Reshaping a helical minibinder against a Chryseobacterium HEPN protein

The starting design is a 64-residue minibinder, two helices joined by a loop, and it has no well-defined seat on its target, a HEPN domain-containing protein from Chryseobacterium. All structures and outcomes here are computed, and none has been measured.

Target sequence: MANSLDHAKHNHTLCKNLRDGNIFYDWCVTTAFYSALHYVNLKILPCKISQDTITNIKEAQQKLNSPTLHDTRLKLVKLQCDTIAKQYRWLKDHAHNARYVTYKIPVGNADKAIDFLNKIAKYCTTK

Starting binder: MSKKEELDEAWENVLRASRKARPIVSKELPKAEGEPSEIEAVQAMEEVYRAGKEYKAALRRYLQ

Folding the sequences together gives this model.
Amino acid sequence: MANSLDHAKHNHTLCKNLRDGNIFYDWCVTTAFYSALHYVNLKILPCKISQDTITNIKEAQQKLNSPTLHDTRLKLVKLQCDTIAKQYRWLKDHAHNARYVTYKIPVGNADKAIDFLNKIAKYCTTK
Amino acid sequence: MSKKEELDEAWENVLRASRKARPIVSKELPKAEGEPSEIEAVQAMEEVYRAGKEYKAALRRYLQ
């Protein structure tokens, strides 16, 4: 089975390939978010909430009484990875926007998504 | 097949892959990460990427 790092790298590569294709900027933003999601998993789990060690995002959702897994992960990123929390939040919000609100995304947003993804990847894969 | 016909076919493949991908990709992000629907969306976007790559190759050949 592929691990979180493998999923992160796969989506990272796809994001860059889509950008090099220069025609699907909304999917650049979407794949950047999926990549970032798998990168931050490397840092936010396992975690301690109260006195419990939490090993998966569903447990964290229950402990934090959070409405969705995506919101739960954002909370954990804010608590444990504050340096990249704003970049992660931006990706989460703009991937939603790209897929459900509008799919006409300017190239500048695709480039920003890649920049933020690169920063998150570096944070999550270096000591 | 002429270079123009190859180019037109490659563009039709981009349109076909894109029409297939849009509903899959547009449904899934608010749900849960790592679900089969995320995998399906990523695979659909990969198909569009490959079709777009072939379109650019066909365009390059046509413009030579």

Each variant makes one or two substitutions in the binder and is compared with the baseline, the best design up to that point.

Ser18, in the first helix, has no contacts that can be assigned yet. Imagine a binder that differs only by Ser18 to Asp. How would its affinity compare?

Result: Higher predicted affinity, and this becomes the baseline. The binder now settles into place, with Asp18 against target Phe24 and hydrogen bonded to target Trp27. A carboxylate is a good acceptor for the tryptophan ring NH, which may help fix the helix in position.

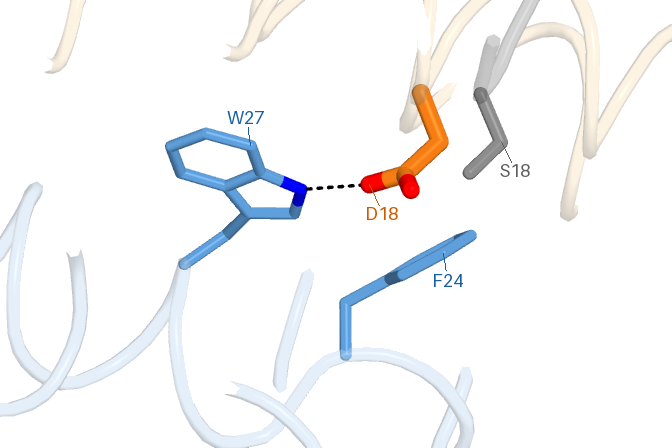
Ser18 to Asp beside target Phe24 and Trp27, with the old side chain gray, the new one orange and target residues blue. Throughout, dashed lines are the polar contacts of just the one model drawn; the description keeps to bonds found in a majority of the models.

Gly52, in the second helix, only grazes target Ile23. Would the binder bind better or worse after Gly52 to Gln?

Result: Better, by prediction, and Gln52 is carried forward. It rests on target Ile23 and Phe24, probably filling space that glycine left empty while also steadying the helix. Farther off, binder Leu29 gains contacts with target His70 and Ala95, and binder Glu33 leaves target Ser4.

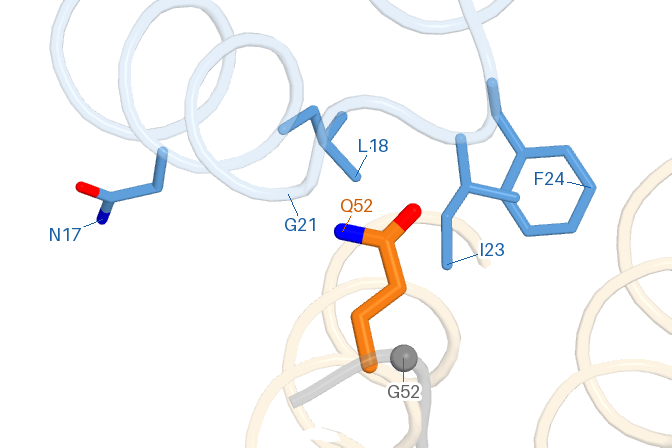
Gly52 to Gln with target Asn17, Leu18, Gly21, Ile23 and Phe24.

Asp18 sits at target Phe24 and Trp27. Leu29, late in the first helix, lies against target Phe33, Tyr34 and Ala95, with its backbone bonded to target His70. Do Asp18 to Leu and Leu29 to Phe together make the binder less effective?

Result: Yes, far less effective in the model, which can no longer place it reliably. Leucine cannot make the aspartate's hydrogen bond, and phenylalanine may be too bulky for its site. Either could be responsible.

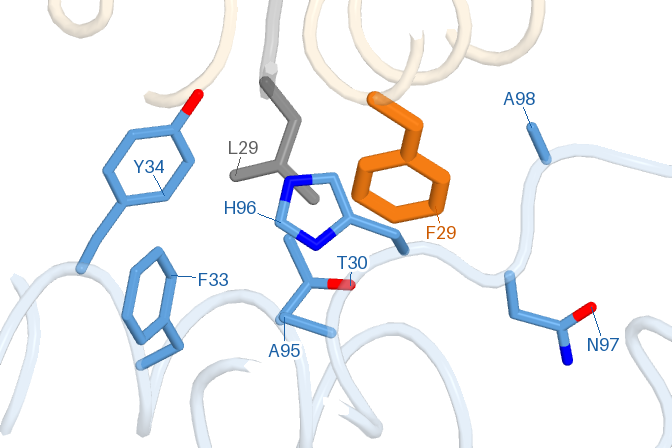
Leu29 to Phe, overlaid on the earlier pose, near target Phe33, Tyr34 and Ala95.

Arg19, in the first helix, has no lasting contact with the target. Were the binder to carry Arg19 to Lys, how would it fare?

Result: Predicted to be on par with the baseline, which stays. Lys19 keeps the positive charge and finds no partner either. Elsewhere, one backbone hydrogen bond is traded for another: binder Ser26 gains one to target Arg99, and binder Pro30 loses one to target His70.

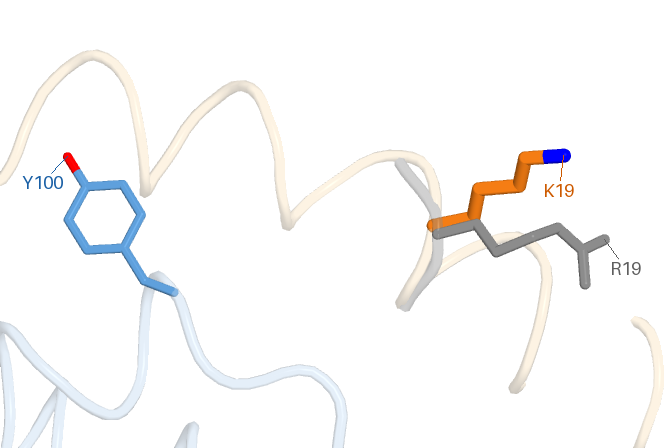
Arg19 to Lys with target Tyr100.

Glu35, in the loop, makes no consistent target contact, while Gln52 rests on target Ile23 and Phe24. Following Glu35 to Asp and Gln52 to Arg, how does binding compare?

Result: It is predicted to be far worse, and the binder loses its defined position. A long, charged arginine may suit that nonpolar patch poorly, though the shorter loop residue cannot be ruled out as a cause.

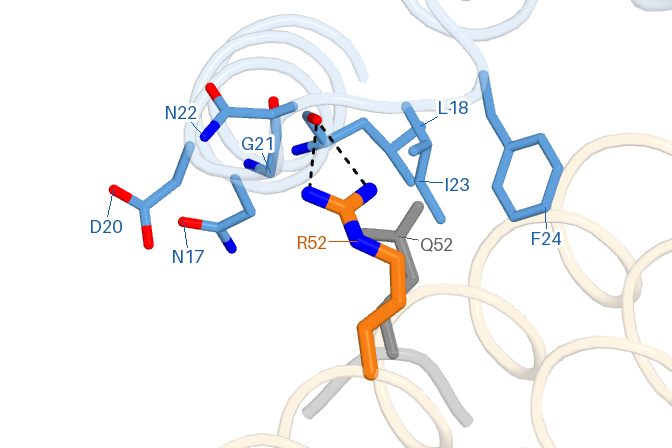
Gln52 to Arg among target residues including Gly21, Ile23 and Phe24.

Arg22, in the first helix, forms a salt bridge with target Asp26 and leans on target Trp27 and Tyr103. Glu54, in the second helix, is not engaged. Is binding preserved, improved or reduced following Arg22 to Lys and Glu54 to Ala?

Result: Improved, as modelled, and both join the baseline. Lys22 keeps only the Trp27 contact, and Ala54 has none. Binder Gln52 shifts from target Phe24 to Gly21 and bonds to the backbone of target Asn17. Yet binder Lys56 loses a hydrogen bond, and binder Asp18 now sits near the like charge of target Asp26. These contacts do not clearly explain the gain, and neither substitution can be credited alone.

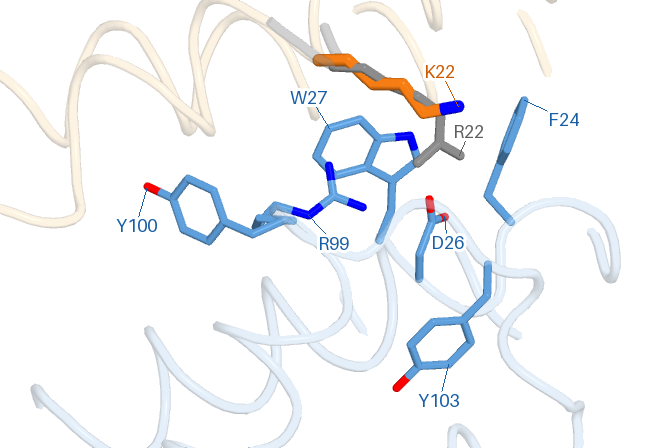
Arg22 to Lys near target Asp26, Trp27 and Tyr103.

Glu33, in the loop, touches target Leu69, hydrogen bonds to target His70 and forms a salt bridge with target Arg73. Glu38, early in the second helix, hydrogen bonds to target His38. Imagine a version with Glu33 to Lys and Glu38 to Gln. How would its affinity compare?

Result: Much lower predicted affinity, with no dependable placement. The pair removes two negative charges and adds a positive one where the target offers arginine and histidines, so a charge mismatch is plausible.

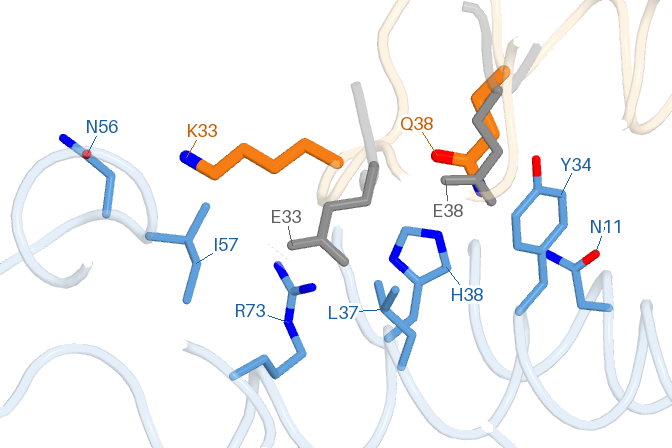
Glu33 to Lys and Glu38 to Gln near target Tyr34, His38 and Arg73.

Ala21 and Lys22, neighbors in the first helix, both lie against target Trp27. Would the binder bind better or worse after Ala21 to Asp and Lys22 to Ala?

Result: Far worse, the prediction says, and the binder again has no settled position. Aspartate may press a charge against the ring, while alanine lacks the long chain that lysine laid along it. Their effects cannot be separated.

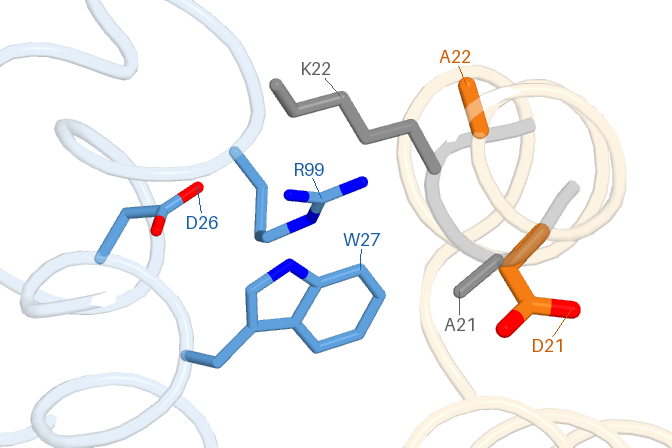
Ala21 to Asp and Lys22 to Ala with target Asp26, Trp27 and Arg99.

In the current baseline, Leu29 nestles against target Tyr34. Does Leu29 to Arg make the binder less effective?

Result: Yes, predicted binding falls sharply. Arg29 holds no stable contact, and binder Glu33 and Gln52 each lose one. Binder Lys22 and Val25 gain contacts, but these do not make up the loss. The site probably needs a nonpolar side chain, and a positive charge may be especially unwelcome near target Arg99.

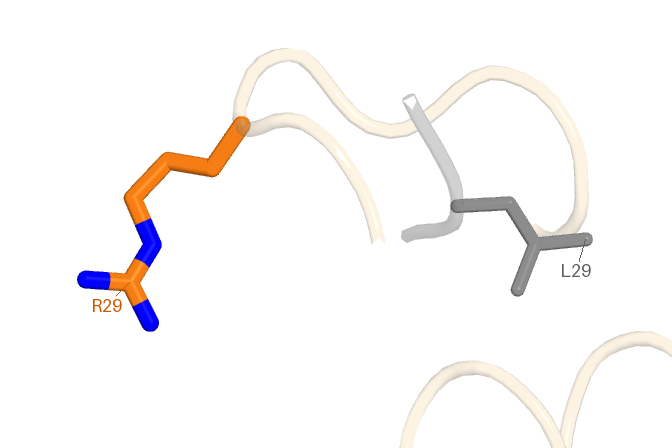
Leu29 to Arg, with the old binder overlaid on the new pose and no target residue close enough to draw.

Glu46, in the second helix, hydrogen bonds to target His10 and touches target Leu14. Were the binder to carry Glu46 to Thr, how would it fare?

Result: Likely on par in the model, so Glu46 stays. The shorter threonine hardly reaches either residue, which suggests that this hydrogen bond contributes little.

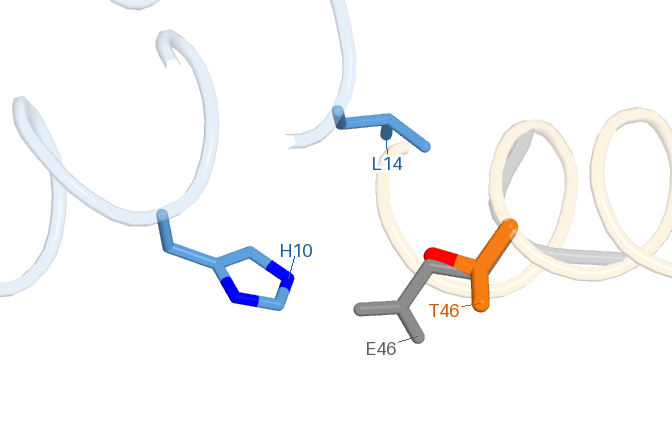
Glu46 to Thr with target His10 and Leu14.

Ala32, in the loop, has no regular partner on the target. Following Ala32 to Gly, how does the binder compare with the baseline?

Result: It is predicted to bind better, and Gly32 is kept. Its backbone hydrogen bonds to target Arg73. Binder Glu33 gives up its salt bridge to that arginine and meets target Lys58, while binder Glu35 reaches target His7. Glycine allows backbone angles that alanine resists, which may let the loop fit more closely.

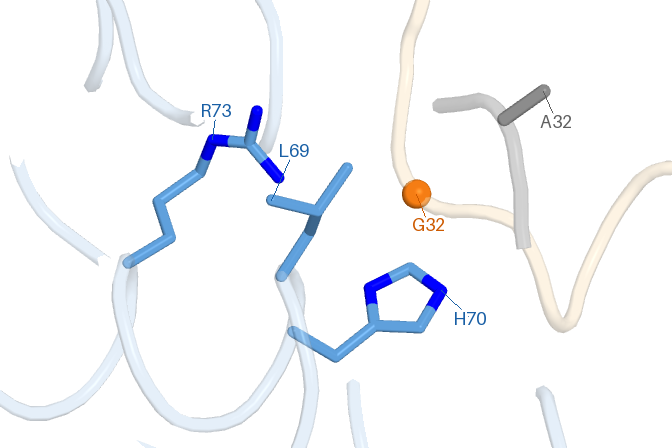
Ala32 to Gly, with the old binder overlaid on the new pose, near target Leu69, His70 and Arg73.

Ala41, in the second helix, just brushes target Tyr34, and Glu46 still meets target His10 and Leu14. Is binding preserved, improved or reduced following Ala41 to Tyr and Glu46 to Asp?

Result: Greatly reduced, by prediction. Tyr41 hydrogen bonds to target Asn11 and touches Tyr34, while Asp46 falls almost out of reach. The second helix gains other contacts, but binder Leu29 loses target Phe33, His70 and Ala95. Since threonine was tolerated at 46, the bulky tyrosine is the likelier cause, perhaps levering the binder out of place, though it was not tried alone.

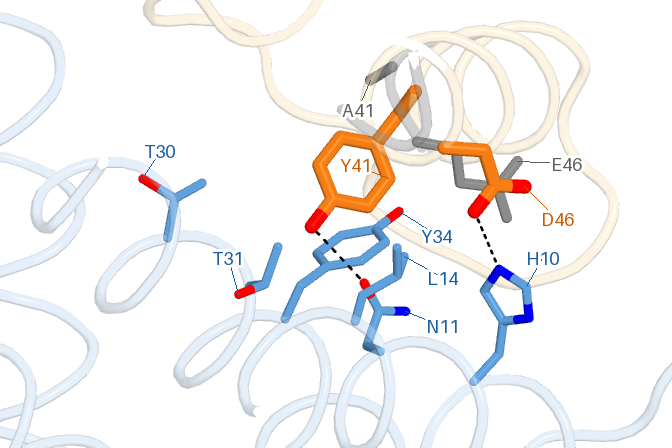
Ala41 to Tyr and Glu46 to Asp near target His10, Asn11, Leu14 and Tyr34.

Gln43, in the second helix, stays clear of the target. Imagine a binder that differs only by Gln43 to Glu. How would its affinity compare?

Result: Comparable predicted affinity, and the baseline stands. Glu43 also stays clear, and a new hydrogen bond from binder Glu35 to target His7 brings no evident benefit.

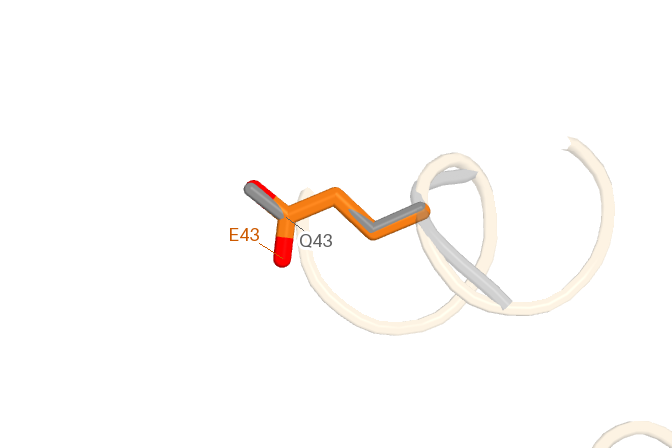
Gln43 to Glu, with no target residue close enough to draw.

Arg50, farther along that helix, has no persistent target contact. Would the binder bind better or worse after Arg50 to Glu?

Result: Neither, as predicted binding is similar, and Arg50 stays. Glu50 makes no contact either, probably why even a charge reversal matters so little.

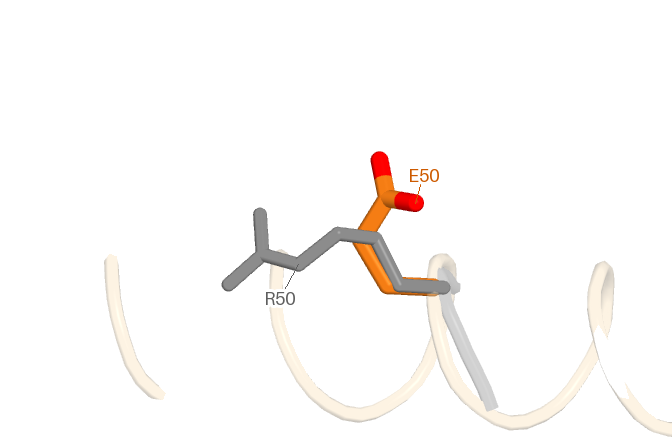
Arg50 to Glu, with no target residue within drawing range.

Val14, in the first helix, sits against target Phe24. Does Val14 to Leu make the binder less effective?

Result: No, about equally effective in the model, and Val14 is retained. Leu14 reaches target Ile23 as well, but binder Trp11 and Gln52 lose their hold on it, so the larger side chain seems only to redistribute the packing. Binder Lys22 also pairs with target Asp26, without a net gain.

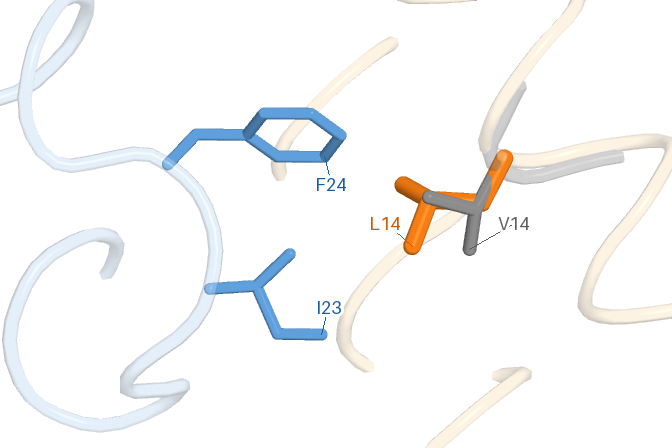
Val14 to Leu with target Ile23 and Phe24.

Glu38 lies against target Tyr34 and His38, hydrogen bonding to the histidine. Were the binder to carry Glu38 to Met, how would it fare?

Result: Predicted to be worse than the baseline. Met38 touches both rings but loses the hydrogen bond. In the binder's loop, Gly32 gains a backbone bond to target His70, while Glu33 and Glu35 leave target Lys58 and His7. The carboxylate seems to supply something that packing alone does not.

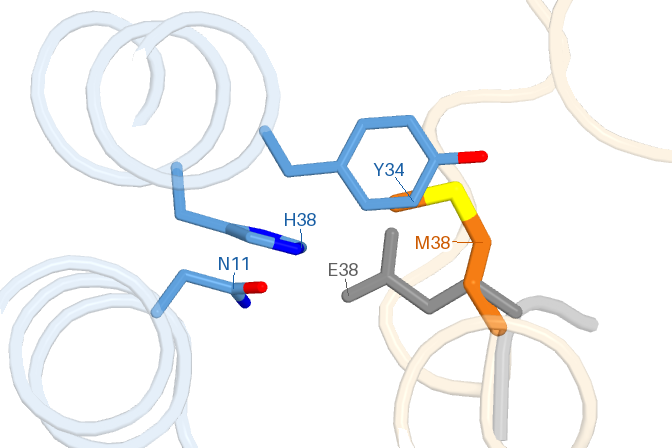
Glu38 to Met with target Asn11, Tyr34 and His38.

Pro36 begins the second helix without engaging the target, just ahead of Glu38 and its bond to target His38. Following Pro36 to Glu and Glu38 to Met, how does binding compare?

Result: It is predicted to be far worse. Glu36 finds no partner, Met38 again touches the rings without the bond, and binder Glu35, Val48 and Gln52 lose contacts. The drop exceeds that for Met38 alone, suggesting that the rigid proline helps shape the turn into the helix.

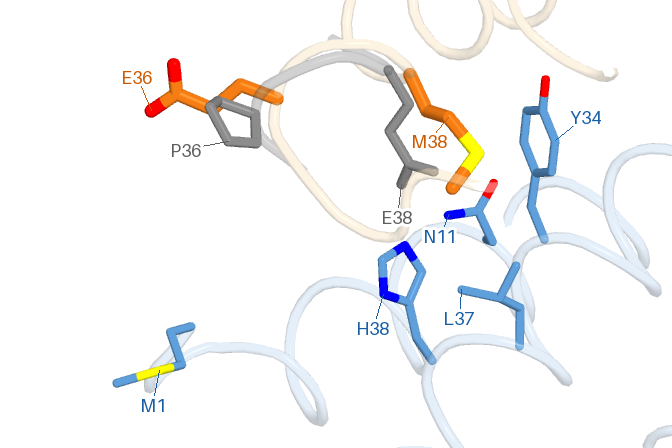
Pro36 to Glu and Glu38 to Met near target Asn11, Tyr34 and His38.

The baseline still has Glu38 against target Tyr34 and His38. Is binding preserved, improved or reduced following Glu38 to Leu?

Result: Greatly reduced in the prediction. Leu38 keeps Tyr34 but loses His38 entirely. Like methionine, it cannot replace the glutamate's hydrogen bond, and its shorter, branched shape may explain why it fares worse still.

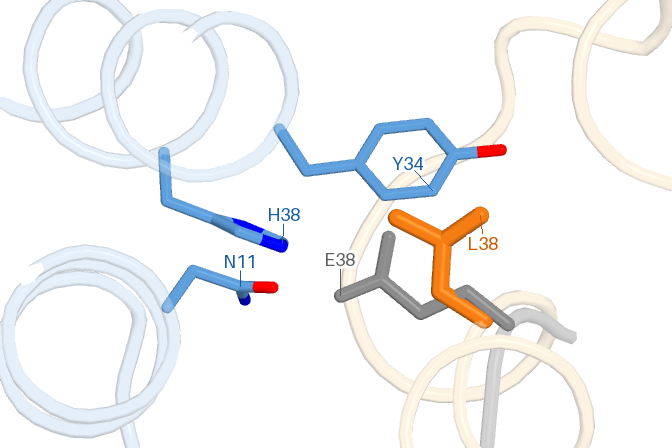
Glu38 to Leu with target Asn11, Tyr34 and His38.

The best design overall carries Ser18 to Asp, Arg22 to Lys, Ala32 to Gly, Gly52 to Gln and Glu54 to Ala. It is predicted to bind far better than the start, with a confidently modelled interface.

Final binder: MSKKEELDEAWENVLRADRKAKPIVSKELPKGEGEPSEIEAVQAMEEVYRAQKAYKAALRRYLQ

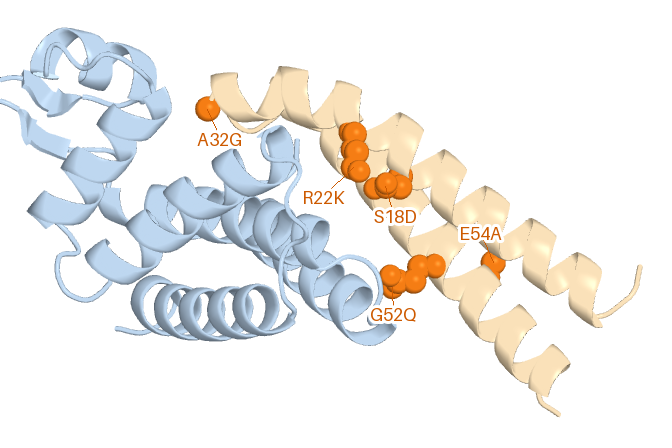
The whole final complex, with the target pale blue, the binder pale orange and the side chains that differ from the start as orange spheres.

The predictions favor a binder that covers the target's nonpolar surface and adds a few well-placed polar contacts. Target Ile23 and Phe24 are covered by binder Trp11, Val14, Val48, Gln52 and Tyr55, and target Trp27 by binder Ala21, Lys22, Val25 and Met45. Binder Tyr49 lies over target Leu14 and Leu18. Position 29 favors a nonpolar side chain such as leucine, against target Phe33, Tyr34 and Ala95.

For polar contacts, the predictions favor aspartate at binder position 18 for target Trp27, glutamine at 52 for the backbone of target Asn17 and Leu18, and glutamate at 38 for target His38. The loop does well with glycine at 32 by target Arg73 and glutamate at 33 by target Lys58, followed by proline at 36. Binder positions 19, 43, 46 and 50 tolerate the substitutions tried, as does 14.

The predictions argue most clearly against arginine at binder position 29 and nonpolar replacements at 38. With less certainty, because these came in pairs, they also discourage bulky rings at 29 or 41, aspartate at 21, and positive charges at 33 or 52.